Point mutations in a minibinder against Schistocerca fatty acid-binding protein

The target is the muscle-like fatty acid-binding protein from Schistocerca.

Target sequence: MSLEECVGLRYKLEKAADDNFDEIMGALGVNYVLRKLGNLVTPVMELLRDGDEWTVKVTMVVLNTVTTFRLGQEFDNVTPDGRRVKTTVTREGNKLFIVERGDKVFKSVLEFSPEELVTVGELDNIVCRRRYKVIK

Starting binder sequence: GVSEAAMRRVIKKQFGENISEKTLELLLEIHDNFEKENGPKVFAEVKGMGLTDDEVAVVFLKKILQKLAPYF

A model of the two together, with the target as the first chain:
């Protein structure tokens, strides 16, 4: 299935034990109290497109964050924890490959399908695999 | 500071009315810690905007959640 067929679908995180998300947050320096919150939220992700611009929207309760990019074009970003990173997003079929380069390199693969989104994030040999299911 | 009653209402509205008391208390603790460190700045940002107590609580919750956004 093509990535374009997944535009506009809403993908909600399906919680699973031992997905290493807490470990990834720890490696990024997220404090213990915030990690507790991170383990409670079930974000909704949505992929949007306008011409050559792609947007990944993440909704966490009342917070909507959007990241807009053109494939293959590196952009500057400041993470919410204040780190300056350079981000590049590329595509292969129904997958987006995201690389964030700062003091550490965080890599993600987002694989979209009409039924689910599977994400694999990697930092310092910690691999976090998460599954999101399409809602309504 | 942010009204505890307002934050409780906002948390229940956003996380579900059937949220356990244990989870609610954890979220209130997270907020209290965040407010201690960031409260003066956030209150300065919203001063004069005419926000209700609940709307101020939403502003705080958004800022707390924003610290997690890059990890998803």
């Amino acid at each position: 299935m093509s990535l374009e067929e997944c535009v506009g679908l809403r993908y909600k995180l399906e919680k699973a034990a031992d997905d290493n998300f807490d470990e990834i947050m720890g490696a990024l320096g997220v404090n213990y109290v915030l990690r507790k919150l991170g383990n409670l939220v079930t974000p909704v992700m949505e992929l949007l497109r306008d011409g050559d611009e792609w947007t990944v929207k993440v909704t966490m309760v009342v917070l909507n964050t959007v990241t807009t990019f053109r494939l293959g074009q590196e952009f500057d970003n400041v993470t919410p924890d204040g780190r300056r990173v350079k981000t590049t997003v590329t595509r292969e079929g129904n997958k987006l490959f995201i690389v964030e380069r700062g003091d550490k390199v965080f890599k993600s693969v987002l694989e979209f399908s009409p039924e689910e989104l599977v994400t694999v994030g990697e930092l310092d040999n910690i691999v976090c695999r998460r599954r999101y299911k399409v809602i309504k | 500071g942010v009204s505890e009653a307002a934050m409780r209402r906002v948390i229940k509205k956003q996380f579900g009315e059937n949220i356990s008391e244990k989870t609610l208390e954890l979220l209130l603790e997270i907020h209290d810690n965040f407010e201690k460190e960031n409260g003066p700045k956030v209150f300065a940002e919203v001063k004069g905007m005419g926000l209700t107590d609940d709307e101020v609580a939403v502003v705080f919750l958004k800022k707390i959640l924003q610290k997690l956004a890059p990890y998803f």

Nothing here was measured in an assay; all structures and effects on binding are model predictions.

Step 1 tests P70S in the binder's C-terminal tail. With this mutation applied, binding is predicted to be roughly maintained. The proline rests against target P80, whereas the serine hydrogen-bonds to target T79 and D81, including the backbone of D81. Polar contacts appear to replace nonpolar packing at little net cost or benefit, and the starting design remains the running best.

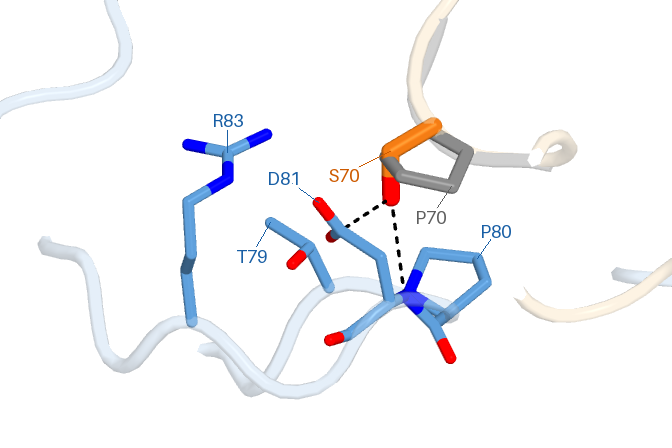
P70S beside target T79, P80, D81 and R83, with the old side chain in gray, the new one in orange and target residues in blue. Dashes in these pictures mark polar contacts in a single prediction; the description keeps to bonds found in a majority of the models.

Step 2 introduces L68Y at the end of binder helix 3, and predicted binding afterward is weaker. The leucine lies against L37 and G38 of a target helix, while the tyrosine variant cannot be placed reliably on the target. A large ring with a hydroxyl may fit poorly this close to the helix backbone. The mutation is dropped.

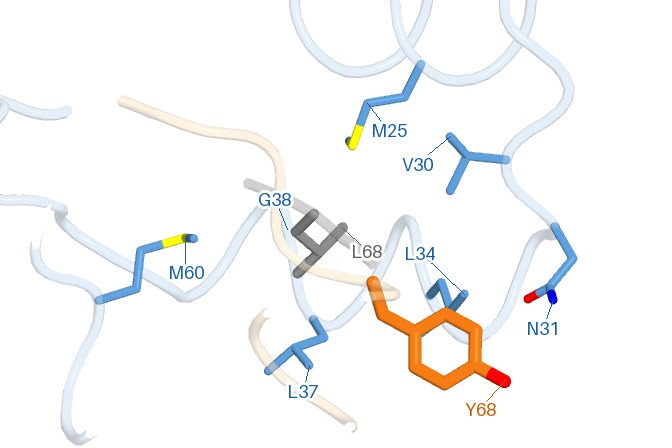
L68Y laid onto the earlier design's pose, near target M25, L34, L37 and G38.

Step 3 swaps in L68V, and the design ends up a stronger binder in the model. Valine keeps the leucine's contacts with target L37 and G38 and also meets L34. That addition may not be the whole explanation, since binder L68 also reaches target L34 in the neutral P70S variant. Together, valine, leucine and tyrosine suggest that a compact nonpolar side chain sits best here. The L68V design becomes the running best.

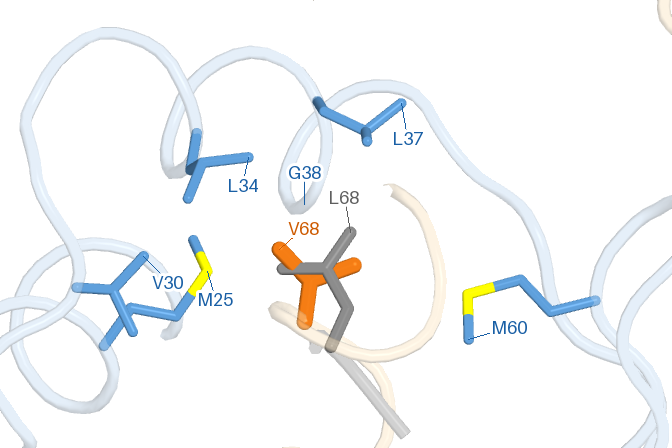
L68V among target M25, V30, L34, L37, G38 and M60.

In step 4, the effect of K67S in helix 3 is to lower predicted affinity sharply. The lysine leans on target L34, presumably through the hydrocarbon part of its side chain. Serine lacks both that reach and the positive charge, but the variant has no dependable modelled complex to show which loss matters. K67 stays.

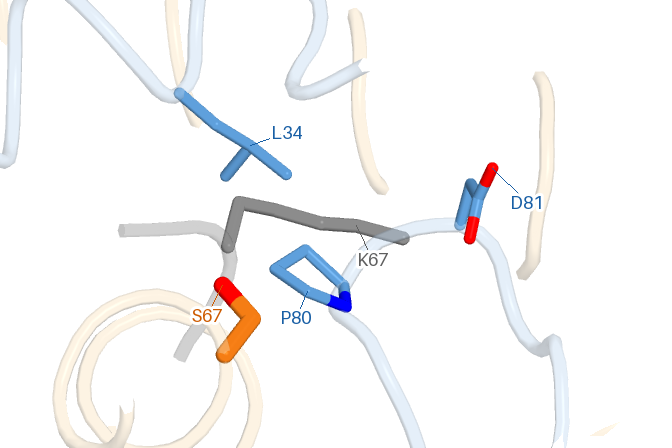
K67S with target L34, P80 and D81.

Step 5 places I30R in binder helix 2. As long as it is included, the binder is expected to fall far short of the running best. The isoleucine contacts target V33 and L37; with arginine, the binder's placement becomes uncertain. A long, charged side chain is probably a poor partner for this nonpolar patch, and I30 is retained.

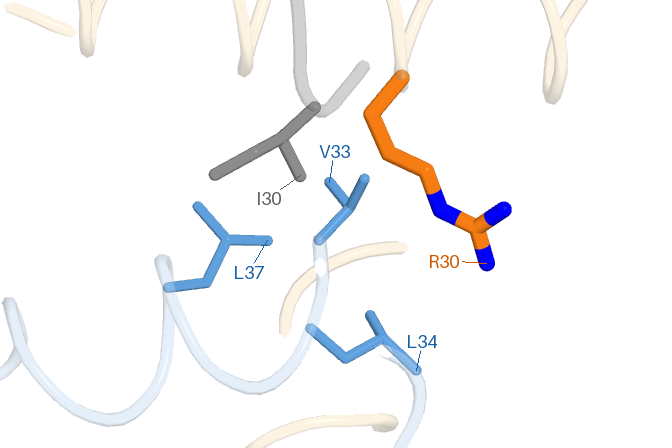
I30R next to target V33, L34 and L37.

Step 6, L65Y in helix 3, gives what is predicted to be a worse binder. The leucine touches target L37, M60, V61 and L63. Tyrosine keeps L37, M60 and V61, gives up L63 and picks up V41 and V62. These neighbors are all hydrophobic, so the rigid ring or its polar tip may suit them less well than leucine does. The mutation is not kept.

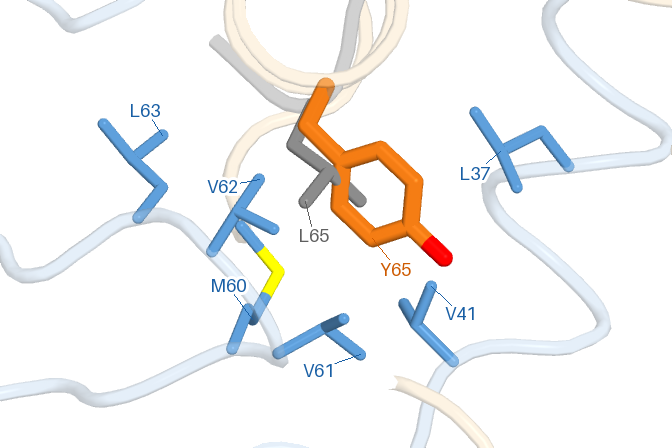
L65Y among target L37, V41, M60, V61, V62 and L63.

With I64M applied to helix 3 in step 7, predicted binding is greatly enhanced. The isoleucine only grazes target L34 and L37, whereas methionine settles against L34. Helix 2 changes its contacts too: binder I30 gains target L34 and K36, binder N33 gains target V33, and binder L26 slips away from target K36. The longer, unbranched side chain may let both binder helices seat better on the target helix. I64M/L68V is now the running best.

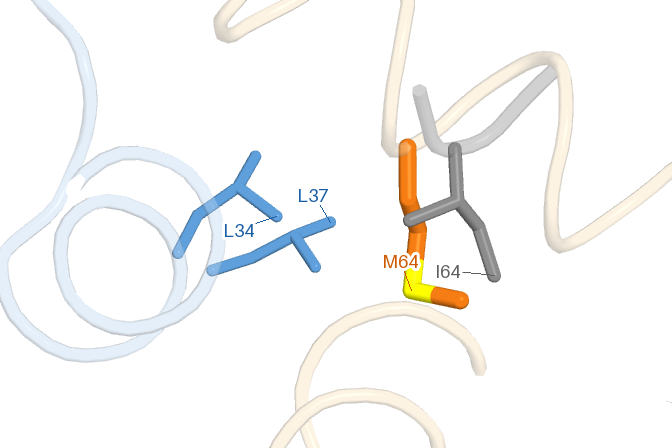
I64M beside target L34 and L37.

Binding after T23L, the helix 2 mutation of step 8, is computed to be weaker. Threonine and leucine both contact target L40, and the differences appear elsewhere. Binder K13 gains target V61, and binder Q14 hydrogen-bonds to the backbone of target V61 and V62. Meanwhile binder F15 and L65 lose target V61, and binder A69 loses target P80. The larger residue may shift the binder enough that lost packing outweighs the new hydrogen bonds. T23 stays.

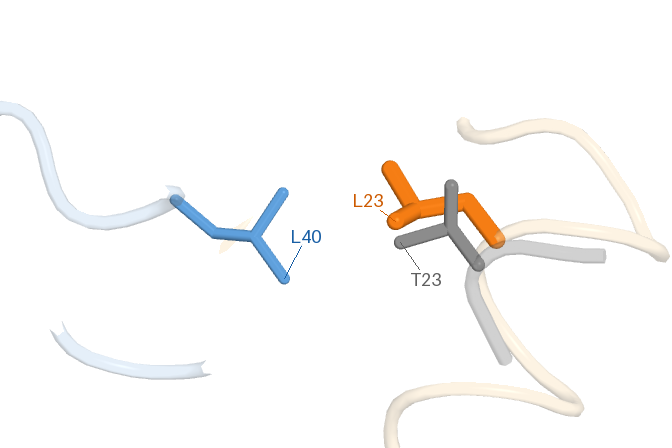
T23L beside target L40.

Step 9 swaps Y71F into the tail, and the variant is predicted to bind much like the running best. In that design the tyrosine contacts target L28 and F106; phenylalanine keeps F106 and exchanges L28 for F21 and C128. The hydroxyl seems dispensable, but removing it brings no clear advantage, so the mutation is not carried forward.

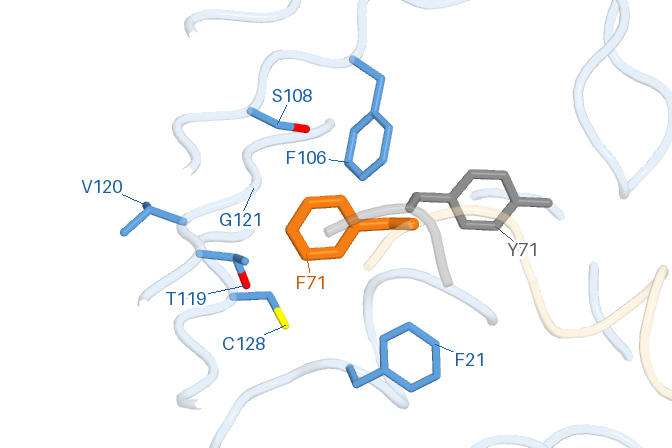
Y71F with nearby target residues including F21, F106 and C128.

In step 10, L65F in helix 3 lowers computed affinity by a wide margin. Phenylalanine retains target L37, M60, V61 and L63 and adds V41 and V62, while binder M64 gains target L37 and binder A69 gains target M60. The contacts alone do not explain the decline. Since both aromatic replacements fare worse than leucine, ring shape or bulk is a likelier problem than the tyrosine hydroxyl. L65 is retained.

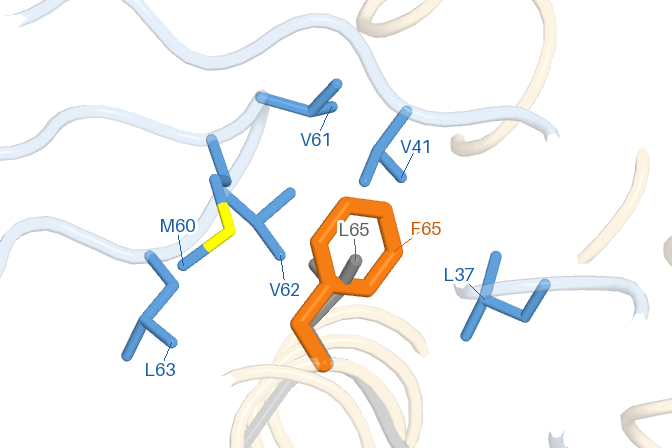
L65F surrounded by target L37, V41, M60, V61, V62 and L63.

Step 11 puts F72W at the binder's C terminus, and with it included the binder is expected to track the running best closely. Phenylalanine contacts target M45, V56, L110 and T119. Tryptophan keeps V56 and otherwise turns to target T67 and I98. One set of contacts apparently substitutes for another, and the running best is unchanged.

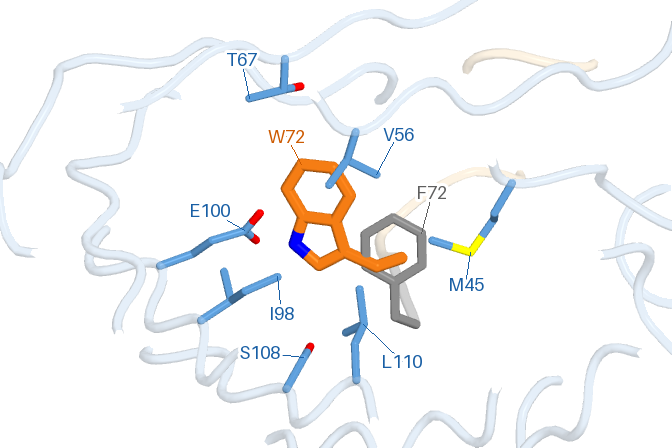
F72W among target M45, V56, T67, I98 and L110.

Step 12, L26S in helix 2, is a change for the worse in predicted binding. The leucine only brushes target K36, and serine makes no consistent target contact, although binder A69 gains target M60. Such a small interface change hardly accounts for the result. Leucine favors helices more than serine does and may help support the binder's own fold. L26 stays.

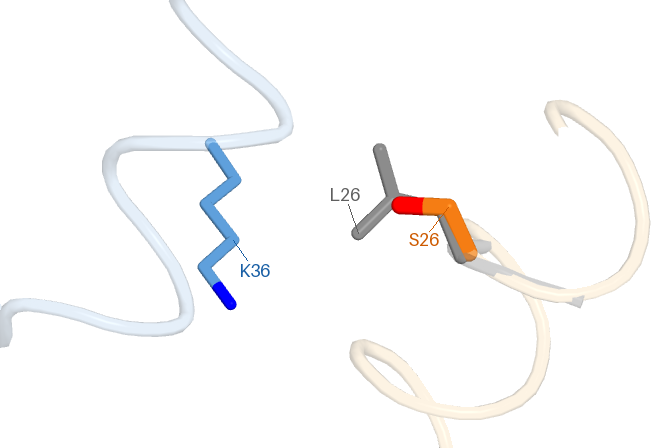
L26S near target K36.

With M64V applied to helix 3 in step 13, modelled binding is greatly reduced. Methionine contacts target L34, whereas valine meets L37 instead. Binder I30 and F34 also lose target L34, and binder L26 returns to target K36, partly reversing step 7. Both isoleucine and valine branch close to the backbone and do far worse than methionine, which suggests that reach and flexibility toward target L34 matter here. M64 is kept.

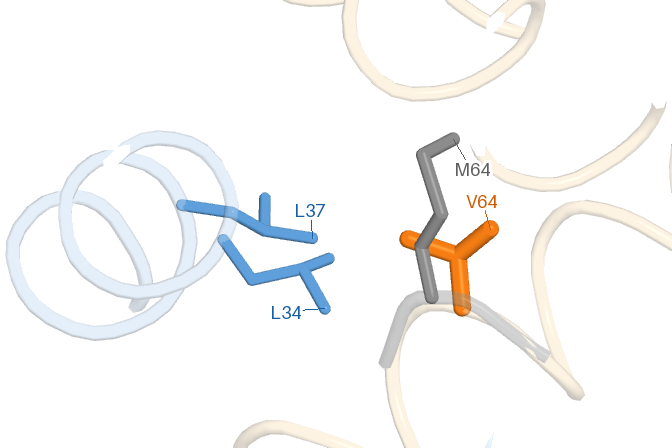
M64V beside target L34 and L37.

Step 14 tests Y71N in the tail, and predicted binding afterward is about the same. In place of the tyrosine's contacts with target L28 and F106, asparagine lies against target T79 and P80 and hydrogen-bonds to E100. The tail seems able to find a comparable polar arrangement without an aromatic ring at this position. The running best keeps Y71.

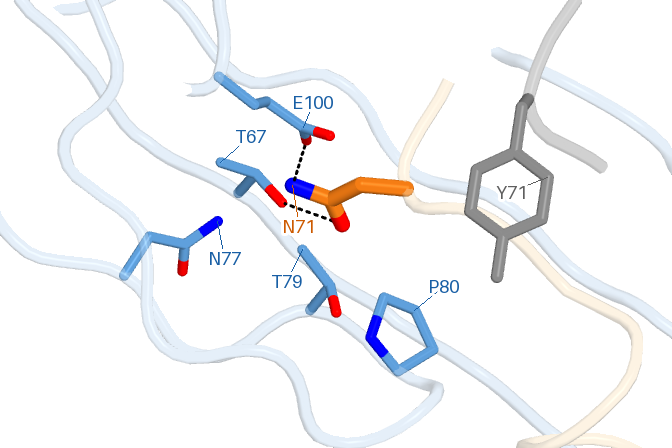
Y71N near target T79, P80 and E100, with the old binder laid onto the new pose.

Swapping in F72M at step 15 leaves a design predicted to bind about as well as the running best. The terminal phenylalanine's packing against target M45, V56, L110 and T119 gives way to a methionine contact with target P43 and a hydrogen bond from the binder backbone to target T119. As with tryptophan, a different large hydrophobic residue finds different partners to similar effect. The mutation is not adopted.

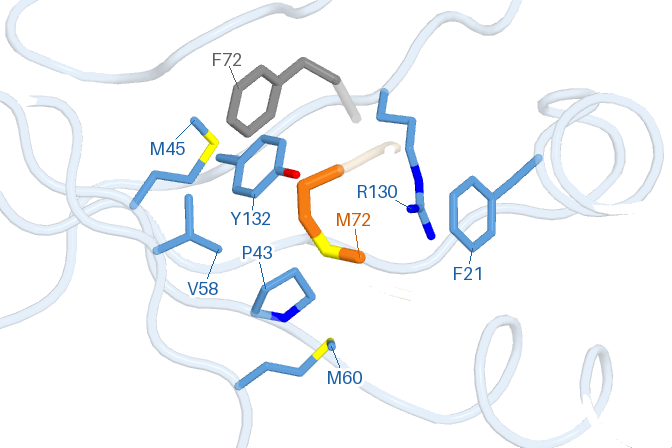
F72M with target F21, P43, M45, V58 and M60.

In step 16, F72N raises predicted affinity. Asparagine gives up the phenylalanine's contacts with target M45, V56, L110 and T119 and touches only V58, on a target strand, so the contacts offer no clear reason for the gain. Because phenylalanine, tryptophan and methionine perform alike, one possibility is that a smaller, polar terminal residue is easier to accommodate. F72N joins the running best.

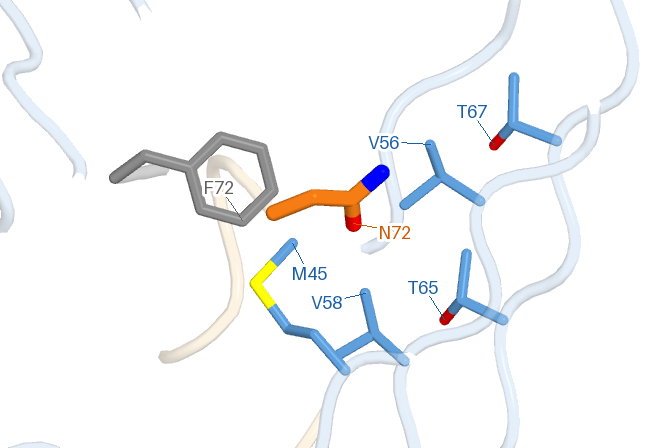
F72N near target M45, V56, V58, T65 and T67, with the old binder laid onto the new pose.

The best design overall is I64M/L68V/F72N. It is predicted to bind far better than the starting design, and its interface is modelled with confidence.

Final binder sequence: GVSEAAMRRVIKKQFGENISEKTLELLLEIHDNFEKENGPKVFAEVKGMGLTDDEVAVVFLKKMLQKVAPYN

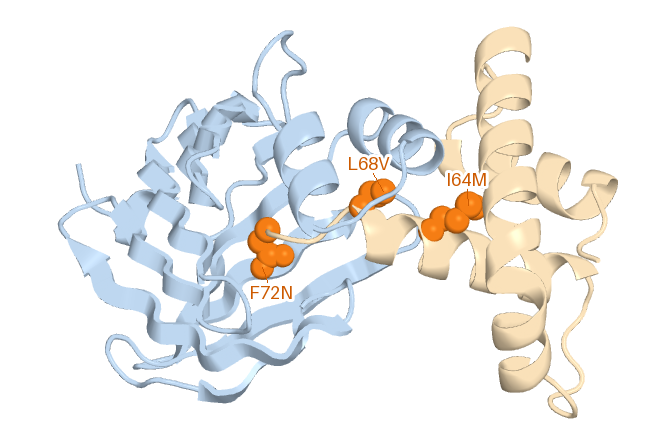
The whole final complex, with the target in pale blue, the binder in pale orange and the side chains of I64M/L68V/F72N as orange spheres.

The predictions favor a binder that covers the target's helical patch of V33, L34, L37 and G38 with well-fitted nonpolar side chains. On the binder, this means isoleucine at position 30, a long and flexible methionine at 64 and a compact valine at 68, supported by lysine at 67. Leucine is preferred at binder position 65, where it bridges target L37 to M60, V61 and L63. In helix 2, threonine is favored over leucine at 23, and leucine over serine at 26. The tail is more permissive, accepting polar residues at 70 and 71 and doing best with asparagine among the residues tried at 72.

The predictions disfavor aromatic rings at binder position 65, tyrosine at 68, β-branched residues at 64, arginine at 30 and serine at 67. Against this target, a side chain's shape and fit appear to matter more than how widely it makes contact.